# Point mutations in a minibinder against a Bacillus thermotolerans DUF2507 protein

The starting design was a 72-residue minibinder whose β-sheet lay across helices of its target, a DUF2507 domain-containing protein from Bacillus thermotolerans.

Target sequence: MIVTNQLEHQTKEEKSLMVPIFGYELIRDTLLTDILGKETSFILYWAGKSLARKFPCSTDEDLCSFFEEAGWGALRLLKEDKREKVFELTGPLIKRRLSIKENSAFTLESGFLAEQLTTQSHKEAEAVVETAKRAEDTVTITVKWT

Starting binder sequence: ELKLELEQKPISQEELEEIKKEYGEPTEVHHVDDVPAGKGTLYVWDLKEEGILIIVVYKENGDMTMVKFKVN

Predicted structure:
């Protein structure tokens, strides 16, 4: 498992720590929803942008490493041009989230990506999460400038 | 002494204008588009010096919800 130096406060002793997935989901899915209520998905988009400001990522490789370390899934850049970047999000955690929550939102992740690309480019960006890929255990997140 | 308060409620256009009168224009505006979650605009007042965070979720169907966090 890859440990990125860009999380600078991790030590080598901590890179192998594991938690049960139930504990992760209890906080992320149950507790957050109970606290934030019906607007959780919309609030998390803003929260994702707030997190991005605390944990800046300078490159696409940094973004992928952050996703791995944060337990957000395996992020891969599919396509890039001057208008957008298209990311693919996969992995066992994503498969699990899609199988348990048929309409799970990925607004925390997409807000994070939108703000990271805004900061990197100095141009406003917003993210679109595409539904068509969900049935294949894959989530597509398209970040568009303007 | 020190406490965190969370308030969440549907609001009208008039109530939105009252927020703008009291706190000014939003400090941030974000556009959410996650097809399962829906589309909407977030109007944010991040007033850190006052210990207040207000988010108005304006959905595509016209519904508005205010979410307010306050540290006293």

Binder residues V32, L42, V44, L53, I55 and V57 covered the target's aromatic F42, Y45 and W46. Binder strand 2 paired with the target strand around V129, and binder E28 and K59 formed salt bridges with target R53 and E39, respectively.

All structures and effects described here were computed, not measured. Each variant carried one binder mutation and was compared with the template, the best design up to that point.

## 1. I55→F

I55, on strand 4, packed against target W46. With I55→F, affinity was predicted to decrease, and the template was kept. The phenylalanine reached target I43 as well as W46, but binder L42 lost contact with target F42 and Y45. The larger ring may have crowded the neighboring packing.

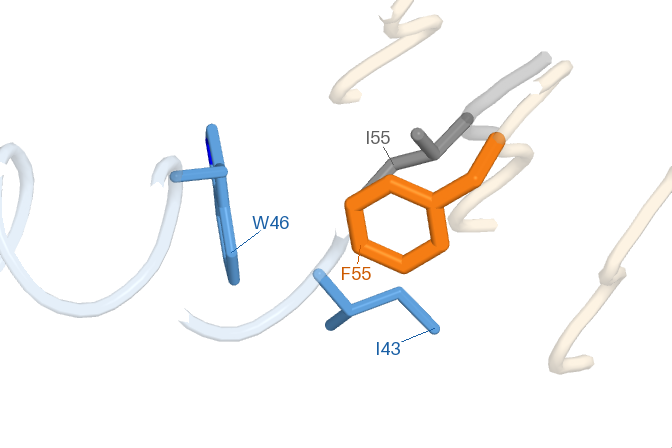
I55→F beside target I43 and W46, with the old side chain gray, the new one orange and target residues blue. Dashes in these pictures mark polar contacts in a single prediction; the text goes by what most predictions agree on, which may be fewer bonds.

## 2. G40→A

G40, on strand 3, only grazed target F42. The binder bearing G40→A was predicted to engage the target about as tightly as the template, which remained unchanged. The added methyl group packed against target F42, while binder L42 lost contact with target W46, perhaps an even trade.

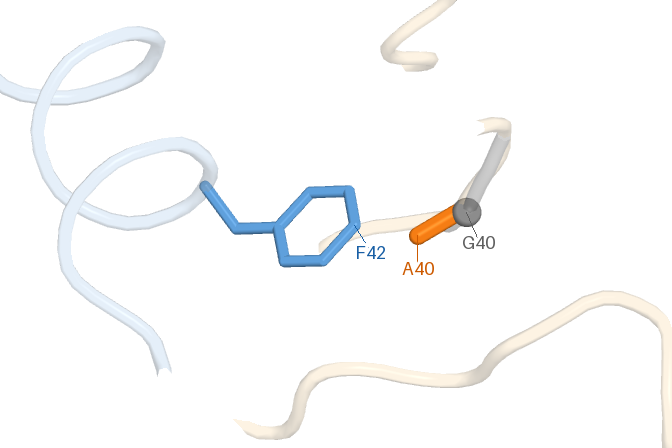
G40→A beside target F42.

## 3. L6→M

L6, on strand 1, rested against target I35. For L6→M, the prediction was no real difference in affinity, and leucine stayed. Methionine touched both target I35 and L36, suggesting that either hydrophobic side chain covered this patch adequately.

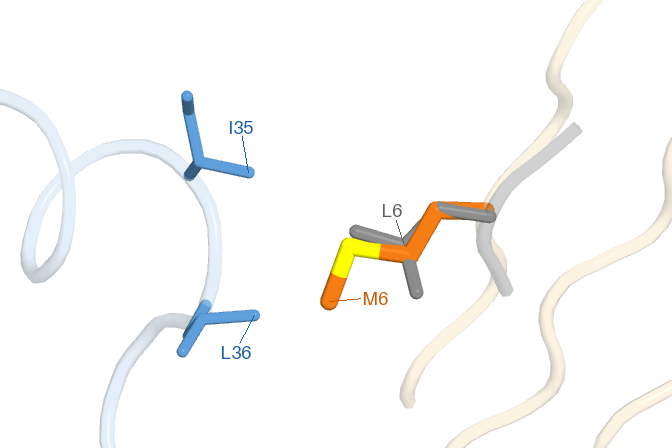
L6→M beside target I35 and L36.

## 4. K39→I

K39, on strand 3, made only glancing contact with target F42. Affinity was expected to fall with K39→I, so the mutation was dropped. Isoleucine found no stable contact, and the binder adopted a different pose. The local contacts did not explain this change.

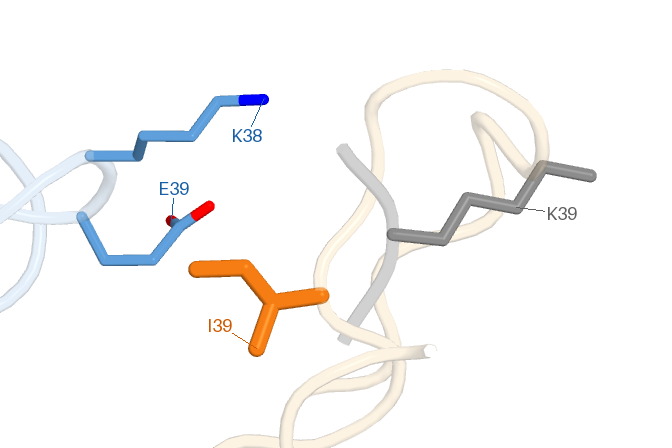
K39→I near target K38 and E39, with the old binder laid onto the new pose.

## 5. Q8→K

Q8, on strand 1, hydrogen-bonded to the backbone of target L36. The variant bearing Q8→K was predicted to bind far less tightly than the template and was discarded. Lysine bonded to the backbone of target I35 instead. Glutamine's neutral amide may suit this helix end better than a longer, charged side chain, although the size of the loss was not explained.

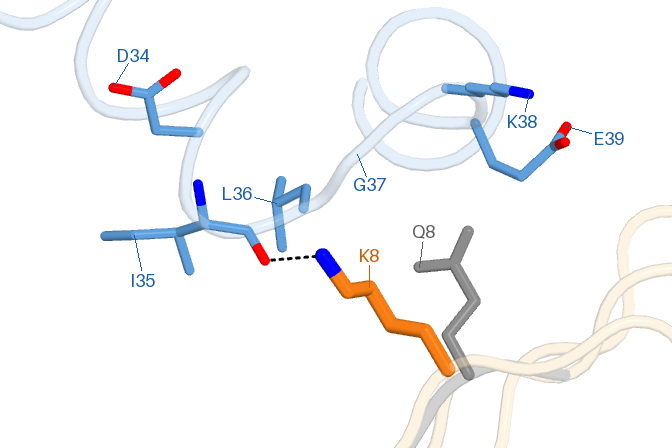
Q8→K beside the target segment from D34 to E39.

## 6. V32→W

V32, on strand 2, packed against target F42 and Y45. The computed effect of V32→W was a large loss in affinity, and valine was retained. Tryptophan additionally reached target W46 and K49, but the pose shifted. Binder H30 lost its packing with target Y45 and its hydrogen bond to K49, and binder Q8 changed backbone partners. The indole was probably too bulky for the original fit.

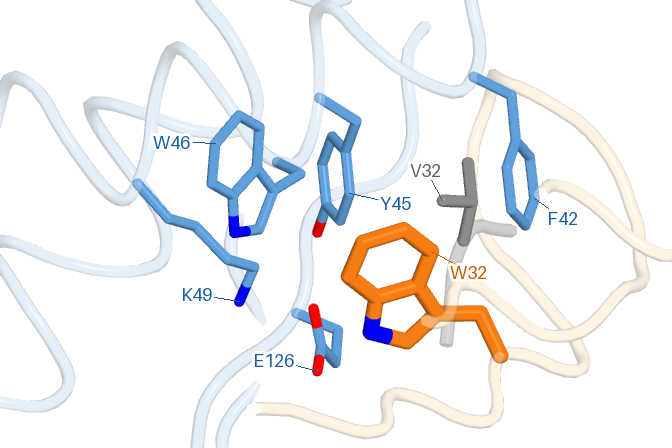
V32→W among target F42, Y45, W46, K49 and E126, with the old binder laid onto the new pose.

## 7. V35→I

V35, in the loop after strand 2, touched target T131. With V35→I, predicted affinity decreased, leaving the template in place. Isoleucine made a backbone hydrogen bond with target V129 and packed against E130 rather than T131. Even one extra carbon may have fitted poorly beside this strand.

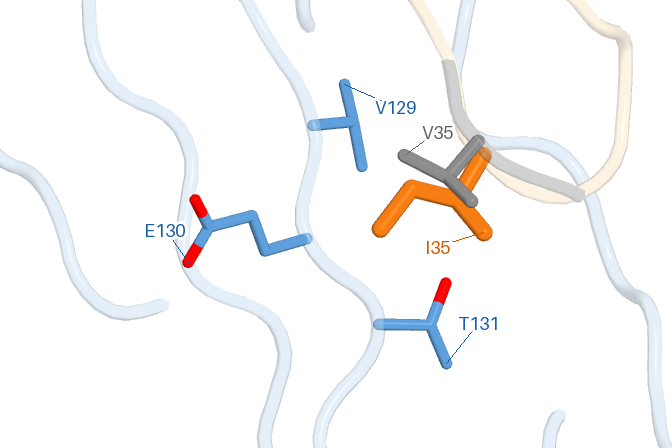
V35→I beside target V129, E130 and T131.

## 8. K59→H

K59, on strand 4, formed a salt bridge with target E39 and packed against target F42. The binder bearing K59→H was predicted to engage the target more tightly and became the new template. Histidine hydrogen-bonded to target E39 and packed against both E39 and F42. Its compact ring probably supplied a polar partner and a packing surface with less flexibility than lysine.

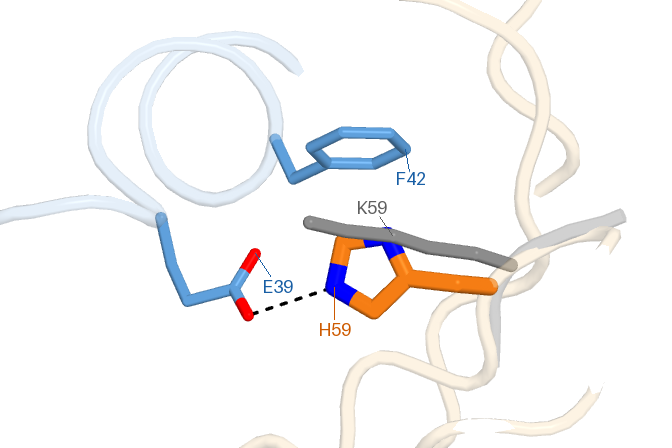
K59→H beside target E39 and F42.

## 9. D33→S

D33, on strand 2, packed against target V128 and shared a backbone hydrogen bond with target V129. The prediction for D33→S was essentially unchanged affinity, and the mutation was not adopted. Serine preserved both contacts, consistent with strand pairing that depended on the main chain and needed no carboxylate.

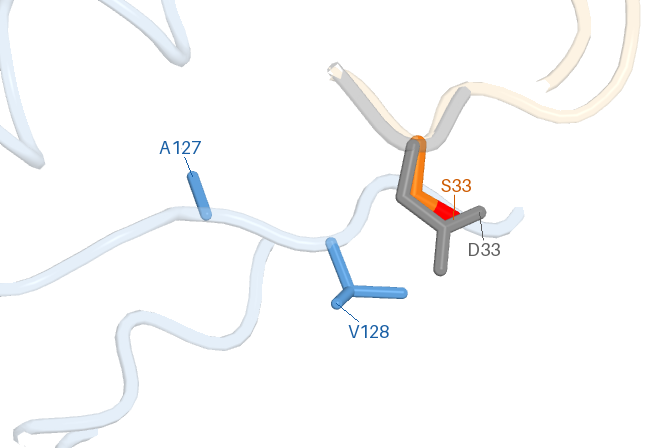
D33→S beside target A127 and V128.

## 10. L53→M

L53, on strand 4, lay against target W46. Affinity was expected to decline with L53→M, so leucine was kept. Methionine touched the same residue, leaving no clear explanation in the contacts. Branched, less flexible leucine may have fitted the indole better.

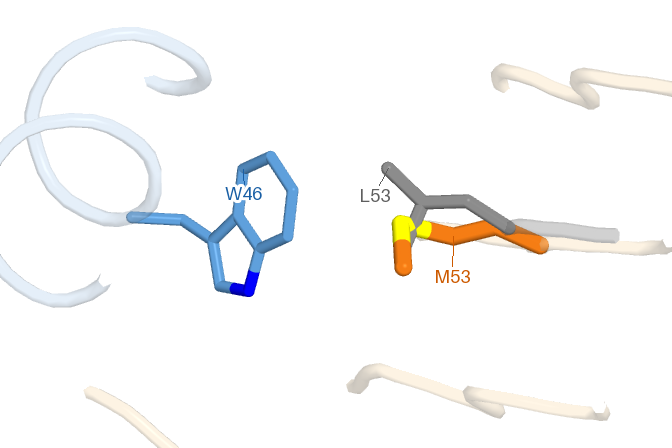
L53→M beside target W46.

## 11. V35→M

In the current template, V35 only brushed target V129 and T131. The variant bearing V35→M was predicted to bind far less tightly and was set aside. Methionine packed against target E39 instead, while binder H30, H31 and D33 lost packing with target Y45, E126 and V128, respectively. As with isoleucine, a larger side chain appeared to fit poorly, here loosening strand 2.

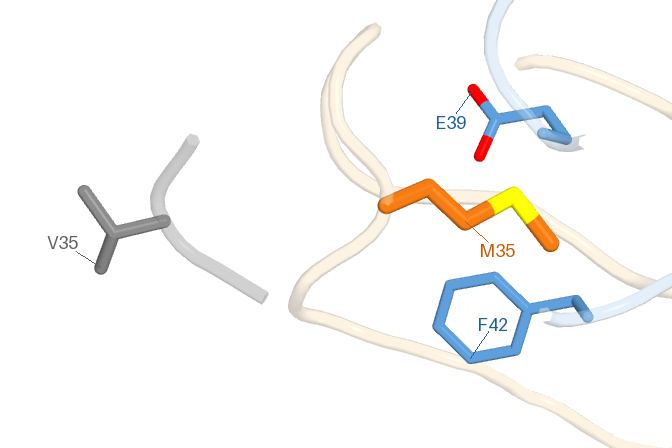
V35→M near target E39 and F42, with the old binder laid onto the new pose.

## 12. P36→N

P36, in the same loop, packed against target S104 and A105. The computed effect of P36→N was a gain in affinity, and it joined K59→H in the template. Asparagine packed against target N103 and S104 and hydrogen-bonded to the S104 backbone. Proline cannot donate a hydrogen bond, so a polar residue probably matched this target loop better.

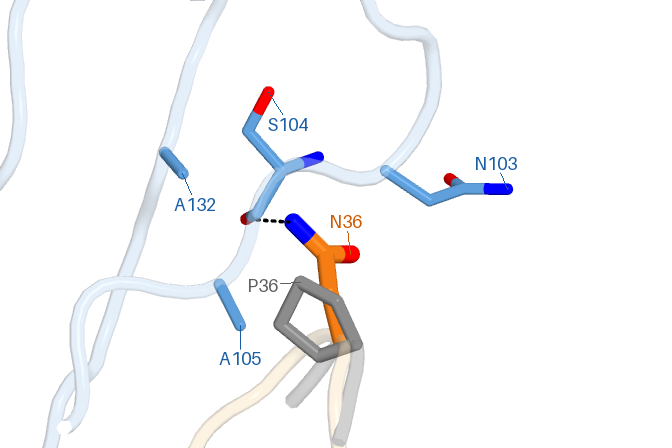
P36→N near target N103, S104, A105 and A132.

## 13. V44→Q

V44, on strand 3, packed against target W46. With V44→Q, affinity was predicted to drop, and valine remained. Glutamine hydrogen-bonded to target W46, but binder E28 lost its own bond to that residue, and binder F69 lost contact with target L36. The amide probably displaced an existing partner while sacrificing nonpolar packing.

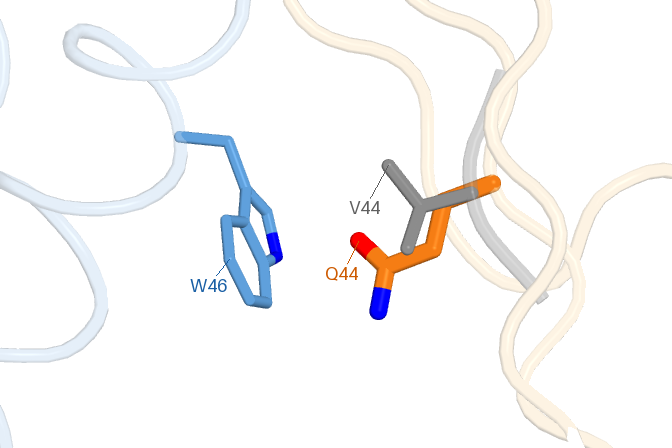
V44→Q beside target W46.

## 14. G40→A

G40→A was tested again, now alongside H59 and N36, with the glycine still just skimming target F42. This binder was predicted to engage the target about as tightly as the template, which kept glycine. Alanine again packed against target F42, possibly offset by lost packing of binder L42 with target W46 and of binder H59 with target E39.

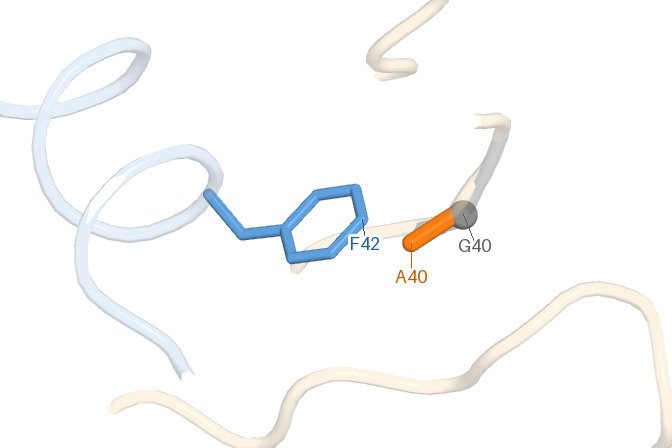
G40→A beside target F42.

## 15. N36→R

N36 packed against target N103 and S104 and bonded to the S104 backbone. For N36→R, no real change in affinity was predicted, and asparagine stayed. Arginine hydrogen-bonded to target S104 and the L98 backbone and packed against L98, S104 and A105, while binder V35 lost contact with target T131. Hydrogen bonding to this loop seemed to matter more than side-chain length or charge.

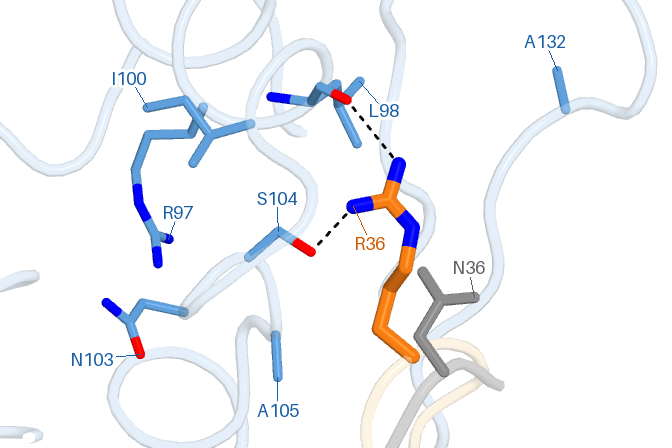
N36→R near target R97, L98, I100, N103, S104, A105 and A132.

## 16. V32→A

V32 still sat against target F42 and Y45. With V32→A, affinity was expected to hold steady, and the template was unchanged. Alanine kept both contacts, although binder N36 and H59 lost packing with target S104 and E39, respectively. Taken with the tryptophan variant, this suggested a site with limited room that a methyl group could serve.

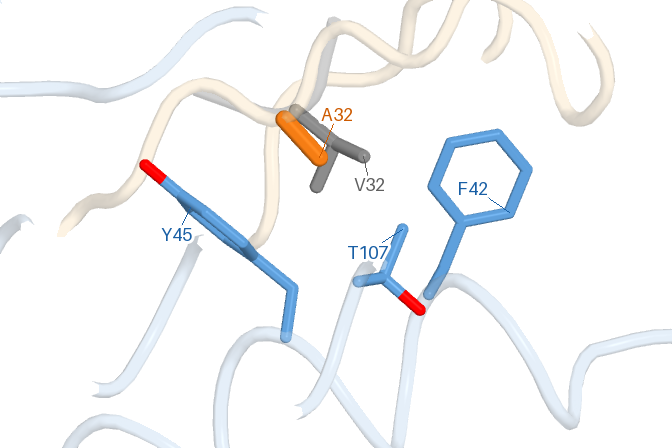
V32→A near target F42, Y45 and T107.

## Final design

The best design carried K59→H and P36→N. It was predicted to bind far more tightly than the starting design, with a confidently modelled interface.

Final binder sequence: ELKLELEQKPISQEELEEIKKEYGEPTEVHHVDDVNAGKGTLYVWDLKEEGILIIVVYHENGDMTMVKFKVN

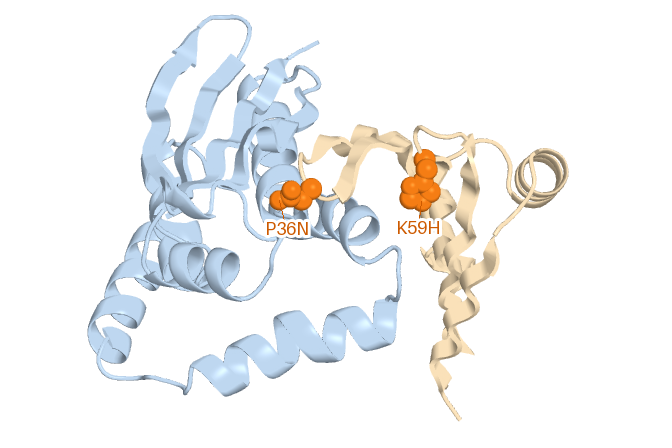
The final complex, with the target pale blue, the binder pale orange and the side chains that differ from the start as orange spheres.

## What the predictions favor

The predictions favored aliphatic side chains over the target's aromatic F42, Y45 and W46: valine or alanine at binder position 32, valine at 44, leucine at 53 and isoleucine at 55. Bulky rings at 32 or 55, an amide at 44 and methionine at 53 all lowered predicted affinity.

Around this patch, they favored hydrogen-bonding residues: glutamine at binder position 8 for the target L36 backbone, histidine at 59 for target E39, and asparagine or arginine at 36 for the target loop around S104. Backbone pairing with target V129 tolerated aspartate or serine at binder position 33, whereas position 35 preferred valine to the larger residues tried. Lysine at 8 and isoleucine at 39 were disfavored, and extra contacts at a mutated position brought no predicted benefit when they came with lost packing elsewhere.